A phenylalanine sits in a loop of our target, a calponin-homology (CH) domain-containing protein from Tetrapoda, and a nanobody lies across it. Every structure and binding effect here comes from computation, with nothing measured.

The target: MRTSRAPSDEKTAQLRKDIESHLNVTLQDSLCESLANGVILCQLLNHLRPRSIPFIHVPSPAVPKLNPVKCRKNVDSFLEACQRLGVPEEDLCSPHDILDCDGLGRLHNTVQSLLLRRTMSPKP

The starting nanobody: EVQLAESGGGLVEPGGSLRLSCAASGRTSGIDVMGWGRQAPGKQRELVATITSGGSTKYVDSVKGRFTISRDNAKNTVYLQMNSLKPEDTAVYYCNAGVPEDPDGLLLSWGQGTQVTVSS

A model of the two together, with the target as the first chain:
């Protein structure tokens, strides 16, 4: 029996709530547009465990949009940091789940696993 | 890794002034650009001002003429003098340090932030 995907809106709604509450931000109506460049996800990681991602690619004041190569680098840094903090491979989304907006439900699972590990993991 | 320690935030009336400072320590070799970003309540973080080791500065338009960034390269310390403060300047201000990667991008480390509140 194939599982229903009808509650995927619930996963993305919870993902938004978790990020907004931890970072004290209001994300855009499109969660994908807020998250696809990886900056907010890296900020979430560093909020939960300081200095886990030492450097983040950001747009300069002159150009507000980050190029796709830098977006991928941020997303890779986020996922690698999730692994270092103990998120198991079965809970990790792919970079494309974030960059292409096709897997925000899987990203939710990654973030939920990260939040659980934050409370269970010893200090590094 | 580099560590950034901000100070100088506080509560100030509109029209008032504050001076922020931030010292970088740890692995500081290779840092060229230092600067400040801010996050107002409910908004995403924005860059406010940057300064290179050679003294070249850039500012977001909303603070030009009111804020001045400076640095002391010997102390690895960056300063933000904020004058003529407005309620819309209320934010957590984050120190940053890193490198330019192309004409239009930055690779930055960020501090933990200091609160600035401008309220009558």
């Amino acid at each position: 029996m194939r599982t229903s995907r009808a509650p995927s809106d619930e996963k993305t709604a919870q993902l938004r709530k978790d990020i907004e509450s931890h970072l004290n931000v209001t994300l855009q109506d499109s969660l994908c547009e807020s998250l696809a460049n990886g900056v907010i996800l890296c900020q979430l990681l560093n909020h939960l465990r300081p200095r886990s991602i030492p450097f983040i690619h950001v747009p300069s004041p002159a150009v507000p949009k980050l190029n796709p190569v830098k977006c991928r680098k941020n997303v890779d840094s986020f996922l690698e940091a999730c692994q270092r903090l103990g998120v198991p491979e079965e809970d990790l989304c792919s970079p494309h789940d974030i960059l292409d907006c096709d897997g925000l439900g899987r990203l939710h699972n990654t973030v939920q696993s990260l939040l659980l590990r934050r409370t269970m993991s010893p200090k590094p | 890794e580099v560590q950034l320690a901000e100070s100088g935030g506080g509560l100030v009336e509109p029209g008032g002034s504050l001076r922020l400072s931030c010292a970088a320590s740890g692995r500081t070799s290779g840092i060229d650009v230092m600067g400040w970003g801010r996050q107002a309540p409910g908004k995403q973080r924005e860059l406010v001002a940057t300064i290179t080791s050679g003294g070249s500065t850039k500012y977001v338009d909303s603070v030009k003429g009111r804020f001045t960034i400076s640095r002391d390269n010997a102390k690895n310390t960056v300063y933000l003098q904020m004058n003529s403060l407005k309620p819309e300047d209320t934010a957590v201000y984050y120190c940053n340090a890193g490198v330019p990667e192309d004409p239009d991008g930055l690779l930055l480390s960020w501090g933990q932030g200091t609160q600035v509140t401008v309220s009558s």

Numbering is sequential along each chain, with no antibody scheme. The binder's third complementarity-determining region, CDR3, runs past that phenylalanine, Phe55, along target residues Pro54 to Val63, and reaches Lys70 on a helix. The binder's framework adds hydrogen bonds from Gln39 and Gly42 to the target backbone at Leu23, Asn24 and Thr26. Each mutant changes the binder and is compared with the parent, our best design so far.

We begin in CDR3 with aspartate in place of Glu101, and the predicted effect is negative. Both acids hydrogen-bond to target His57 and form a salt bridge with Lys70, but elsewhere binder Leu47 loses contact with target Pro61. Perhaps the shorter side chain keeps its partners only by shifting the nanobody.

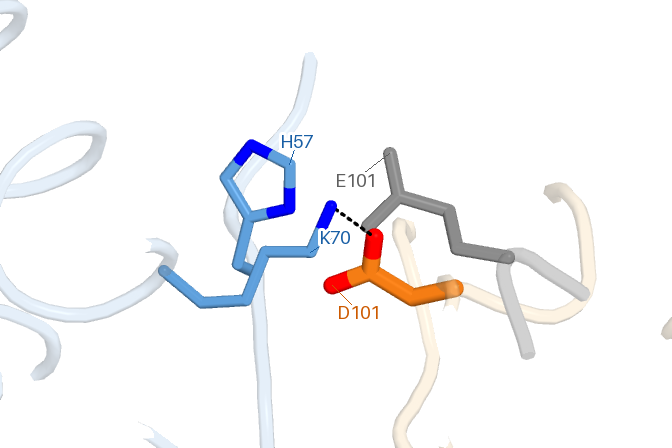
Aspartate (orange) in place of Glu101 (gray), with target His57 and Lys70 in blue. Only one of the repeated predictions is pictured each time, with dashes for its possible hydrogen bonds; only those that persist from model to model count as bonds in the text.

Glutamate in place of Gly105 comes out far behind in the prediction. The glycine only grazes target Val58 and Ser60, and the mutant cannot be placed reliably. There may be no room for a side chain, or the loop may need glycine's backbone freedom.

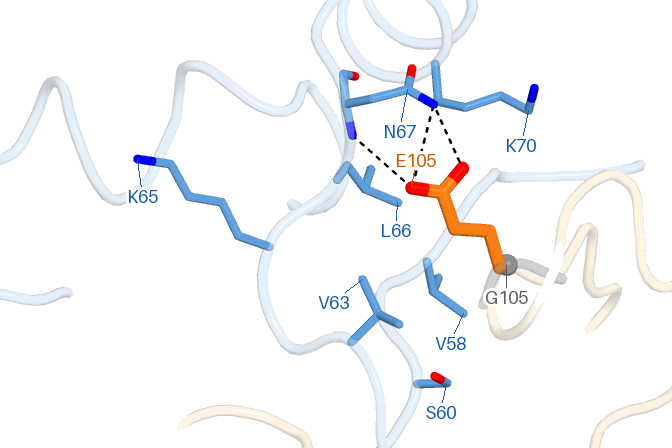
Glutamate in place of Gly105, among target residues including Val58, Ser60 and Lys70.

With threonine in place of Asp102, the nanobody is less likely to bind, by the model. Neutral threonine cannot keep the salt bridge to target Lys70, which probably contributes. Binder Glu101 also loses its hydrogen bond to His57 and its packing against Lys70, and Leu47 leaves target Pro61. Binder Asp104 settles against Lys70, evidently without compensating.

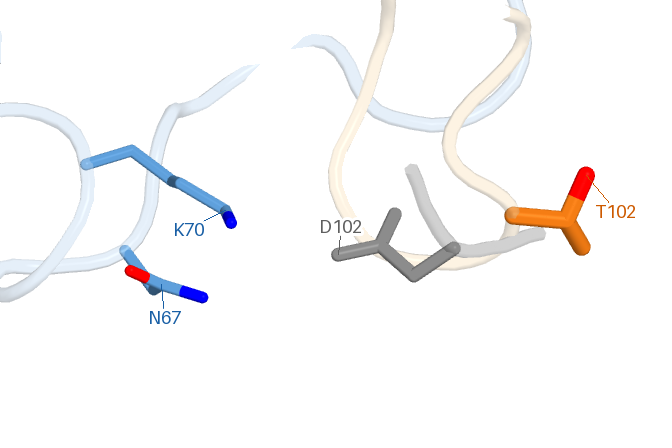
Threonine in place of Asp102, near target Asn67 and Lys70.

Now take tryptophan in place of Asp104: the predicted effect is strongly negative. The aspartate rests against target Val63 while its backbone hydrogen-bonds to Ser60. The mutant has no dependable placement, so we can only infer that a bulky ring disrupts this close approach.

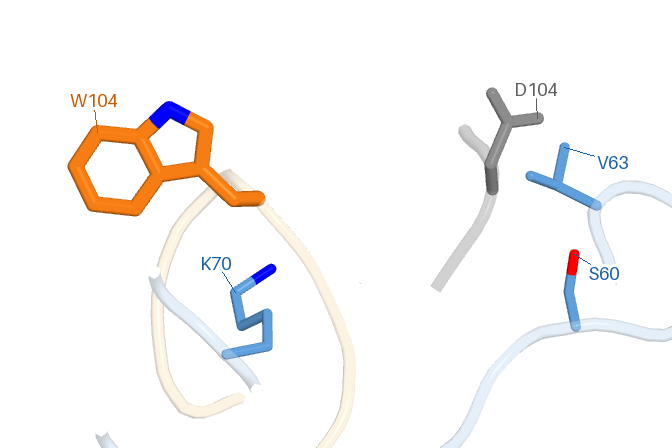
Tryptophan in place of Asp104, overlaid on the parent's pose, with target Ser60, Val63 and Lys70.

Leucine in place of Ser109 makes binding much less likely, by the model. Serine, near the end of CDR3, lies against target Phe55 and hydrogen-bonds to the backbone of Pro54. Leucine lacks the hydroxyl for that bond, which may be why this mutant finds no convincing position.

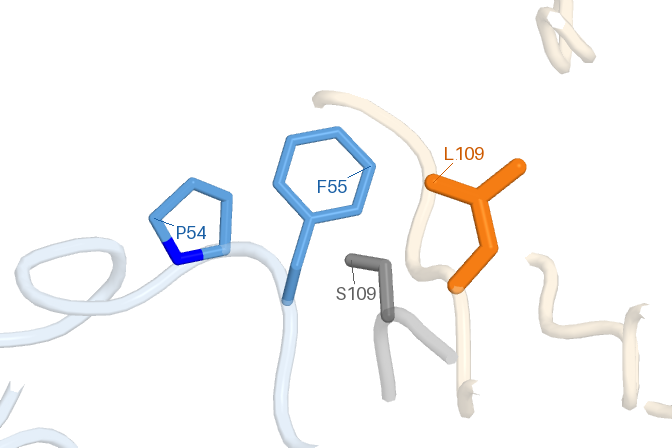
Leucine in place of Ser109, beside target Pro54 and Phe55.

Isoleucine in place of Pro100 comes out ahead in the prediction. Neither residue touches the target steadily, and binder Glu1 even loses its salt bridge to target Arg51, so the contacts don't explain the gain. Possibly removing proline's ring lets CDR3 relax. This mutant becomes the parent.

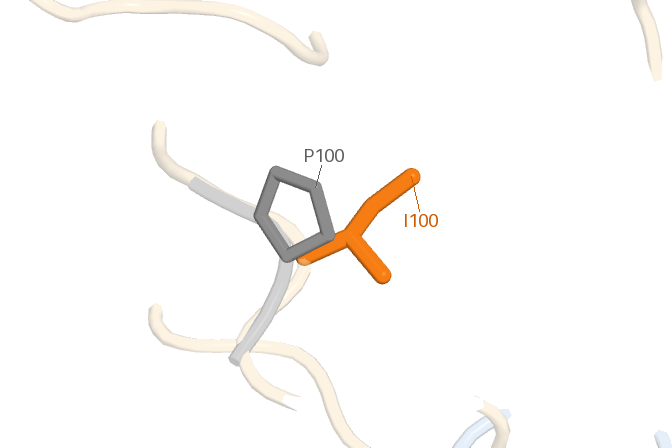
Isoleucine in place of Pro100, with no target residue near enough to draw.

For arginine in place of Leu106, the predicted effect is large and negative. The leucine pairs its backbone with target Val58 and packs against that residue; with arginine, the complex is uncertain. A long, charged side chain probably fits this nonpolar spot poorly.

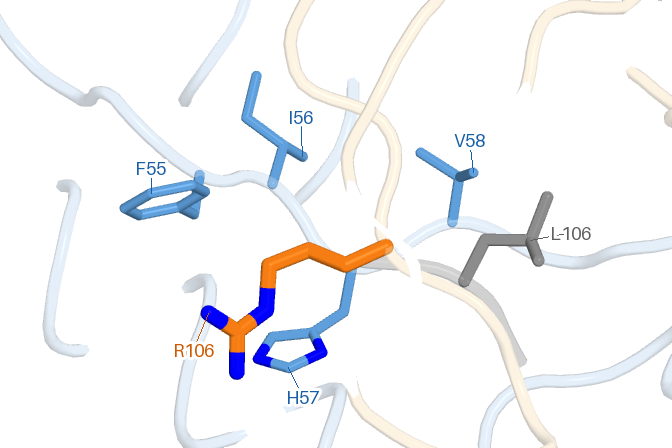
Arginine in place of Leu106, along target Phe55 to Val58.

Next door, valine in place of Leu107 falls far behind in the prediction. Leucine spans target Phe55, Ile56 and His57, whereas the mutant yields no trustworthy arrangement. Valine is also hydrophobic, but it is shorter and branches nearer the backbone, so it may not cover that surface.

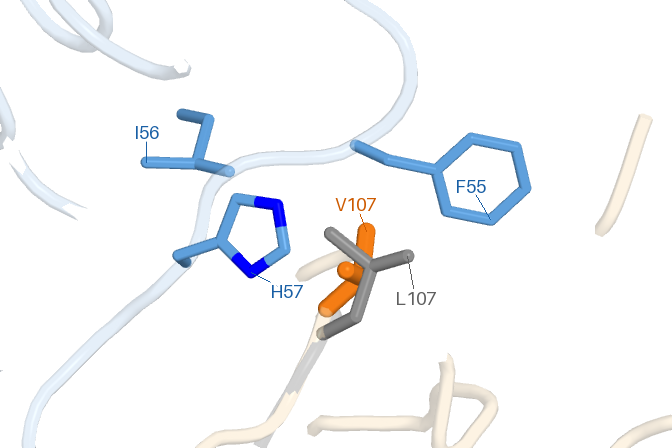
Valine in place of Leu107, with target Phe55, Ile56 and His57.

Glycine in place of Ser109 leaves the nanobody much less likely to bind, by the model, and its position on the target unclear. A larger and a smaller residue have now fared alike. Both lack the hydroxyl, which suggests that the hydrogen bond to target Pro54 matters.

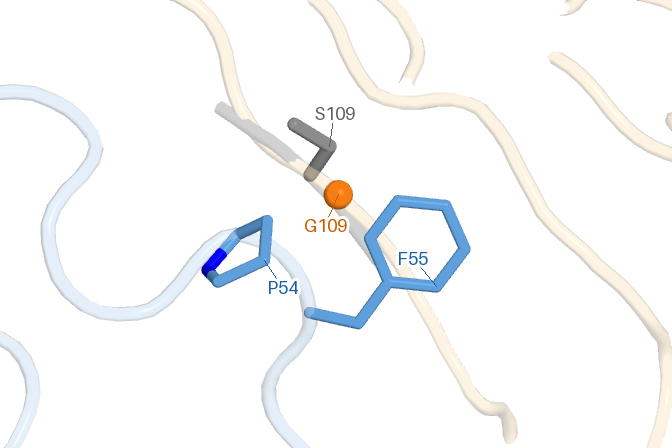
Glycine in place of Ser109, beside target Pro54 and Phe55.

With threonine in place of Pro103, the predicted effect is positive. Proline only brushes target Ser60, and threonine only brushes Val63, while binder Leu47 moves from target Pro61 to Ser60. These contacts explain little, though a freer loop may seat the nanobody differently. The parent now carries both Ile100 and Thr103.

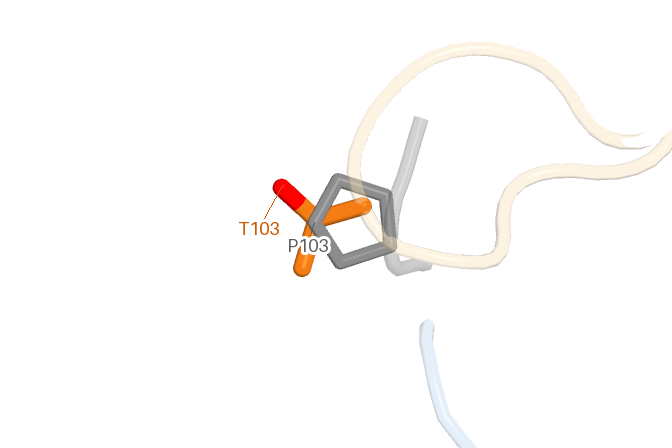
Threonine in place of Pro103, with no target residue within drawing range.

On this parent, threonine in place of Asp102 returns, and comes out far behind in the prediction. Again the charge that pairs with target Lys70 is removed, and this time no reliable complex emerges. Seeing a loss in two backgrounds strengthens the case for that salt bridge.

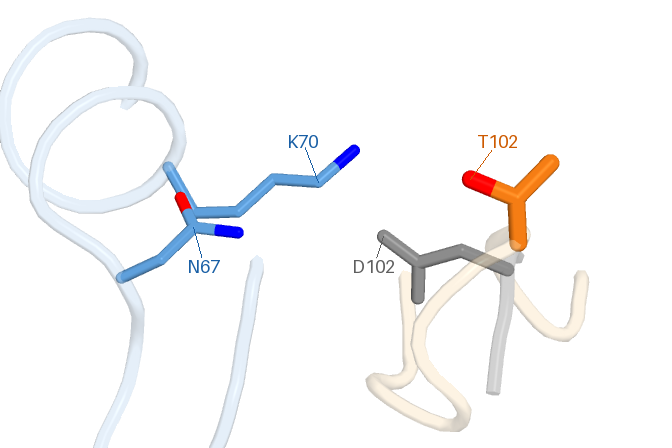
Threonine in place of Asp102, with target Asn67 and Lys70.

Phenylalanine in place of Leu108 has a strongly negative predicted effect. Leucine makes a backbone hydrogen bond with target Ile56 and leans on Val58. The mutant's placement is doubtful, perhaps because a broad, rigid ring keeps the two backbones apart.

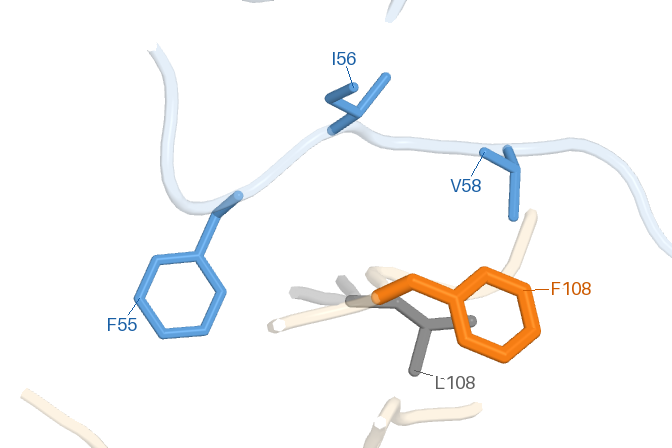
Phenylalanine in place of Leu108, near target Phe55, Ile56 and Val58.

Put lysine in place of Gly98, early in CDR3, and binding is much less likely, by the model. Glycine just skims target Phe55, and the mutant has no well-defined position. Lysine may crowd the ring or bring charge onto a nonpolar surface.

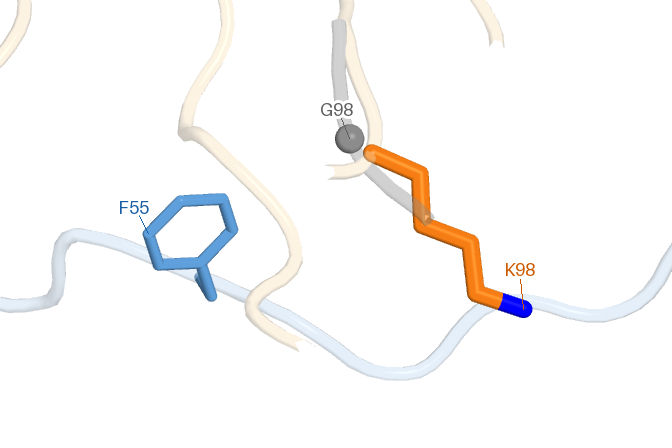
Lysine in place of Gly98, overlaid on the parent's pose, with target Phe55.

Leucine in place of Gly105 ends up far behind in the prediction. In this parent the glycine lightly touches target Val63, and the mutant cannot be located with confidence. Since glutamate fares similarly, the likely trouble is losing glycine's small size or flexibility, whatever the charge.

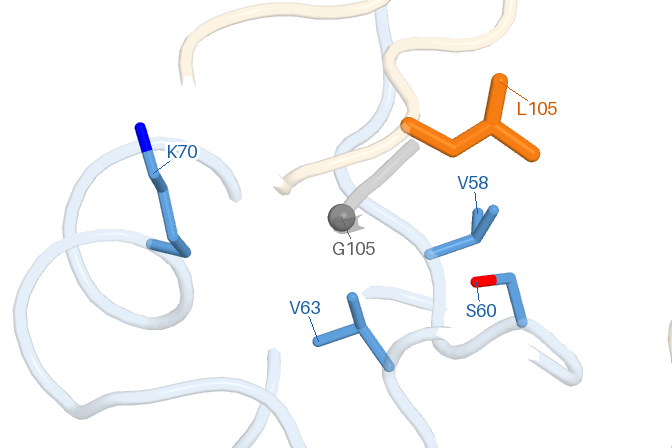
Leucine in place of Gly105, with target Val58, Ser60, Val63 and Lys70.

The predicted effect of isoleucine in place of Leu107 is sharply negative. The packing across target Phe55, Ile56 and His57 gives way to an uncertain complex, although the two residues are isomers. Isoleucine shares valine's branch beside the backbone, so shape seems to be the issue.

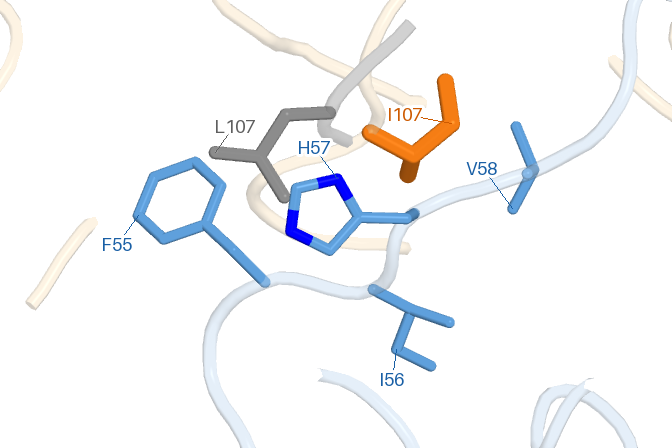
Isoleucine in place of Leu107, overlaid on the parent's pose, along target Phe55 to Val58.

The mutant with phenylalanine in place of Leu106 is far less likely to bind, by the model. Leucine here nestles against target Val58 and Ser60, while the mutant has no credible fit. Taken with arginine, this suggests that larger side chains are unwelcome, even hydrophobic ones.

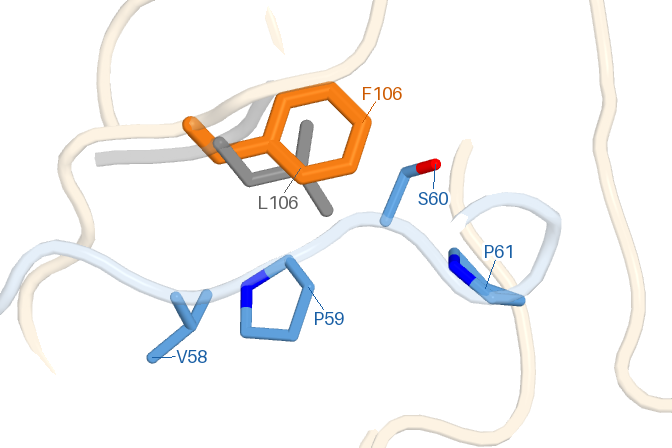
Phenylalanine in place of Leu106, along target Val58 to Pro61.

So the best design has isoleucine in place of Pro100 and threonine in place of Pro103. It comes out far ahead of the start in the prediction, with a moderately confident interface.

Its sequence: EVQLAESGGGLVEPGGSLRLSCAASGRTSGIDVMGWGRQAPGKQRELVATITSGGSTKYVDSVKGRFTISRDNAKNTVYLQMNSLKPEDTAVYYCNAGVIEDTDGLLLSWGQGTQVTVSS

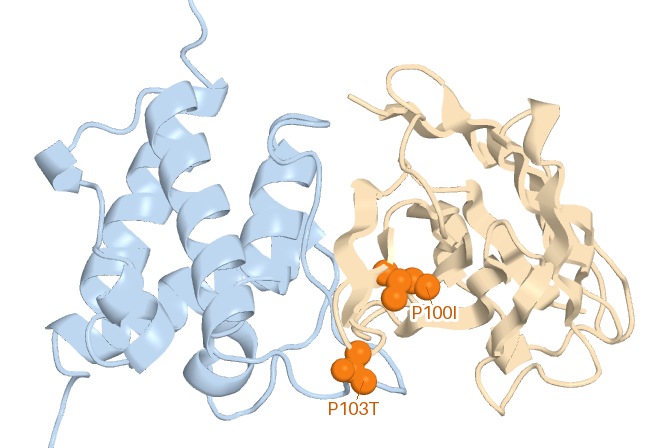
The final complex, with the target pale blue, the binder pale orange, and binder Ile100 and Thr103 as orange spheres.

What does this target want? The predictions favor a CDR3 that pairs its backbone with target Ile56 and Val58, with leucines at binder positions 106, 107 and 108 covering Phe55 through Val58. They favor serine at 109 for the backbone of target Pro54, glutamate at 101 for His57, and aspartate at 102 for Lys70. Binder Gln39 and Gly42 hold a second target loop, though no substitution tests them.

They argue against replacing the glycines at 98 and 105, adding bulk at 104, 106 or 108, and branching beside the backbone at 107. Where they favor change is at 100 and 103, which hardly touch the target and where isoleucine and threonine are preferred to proline.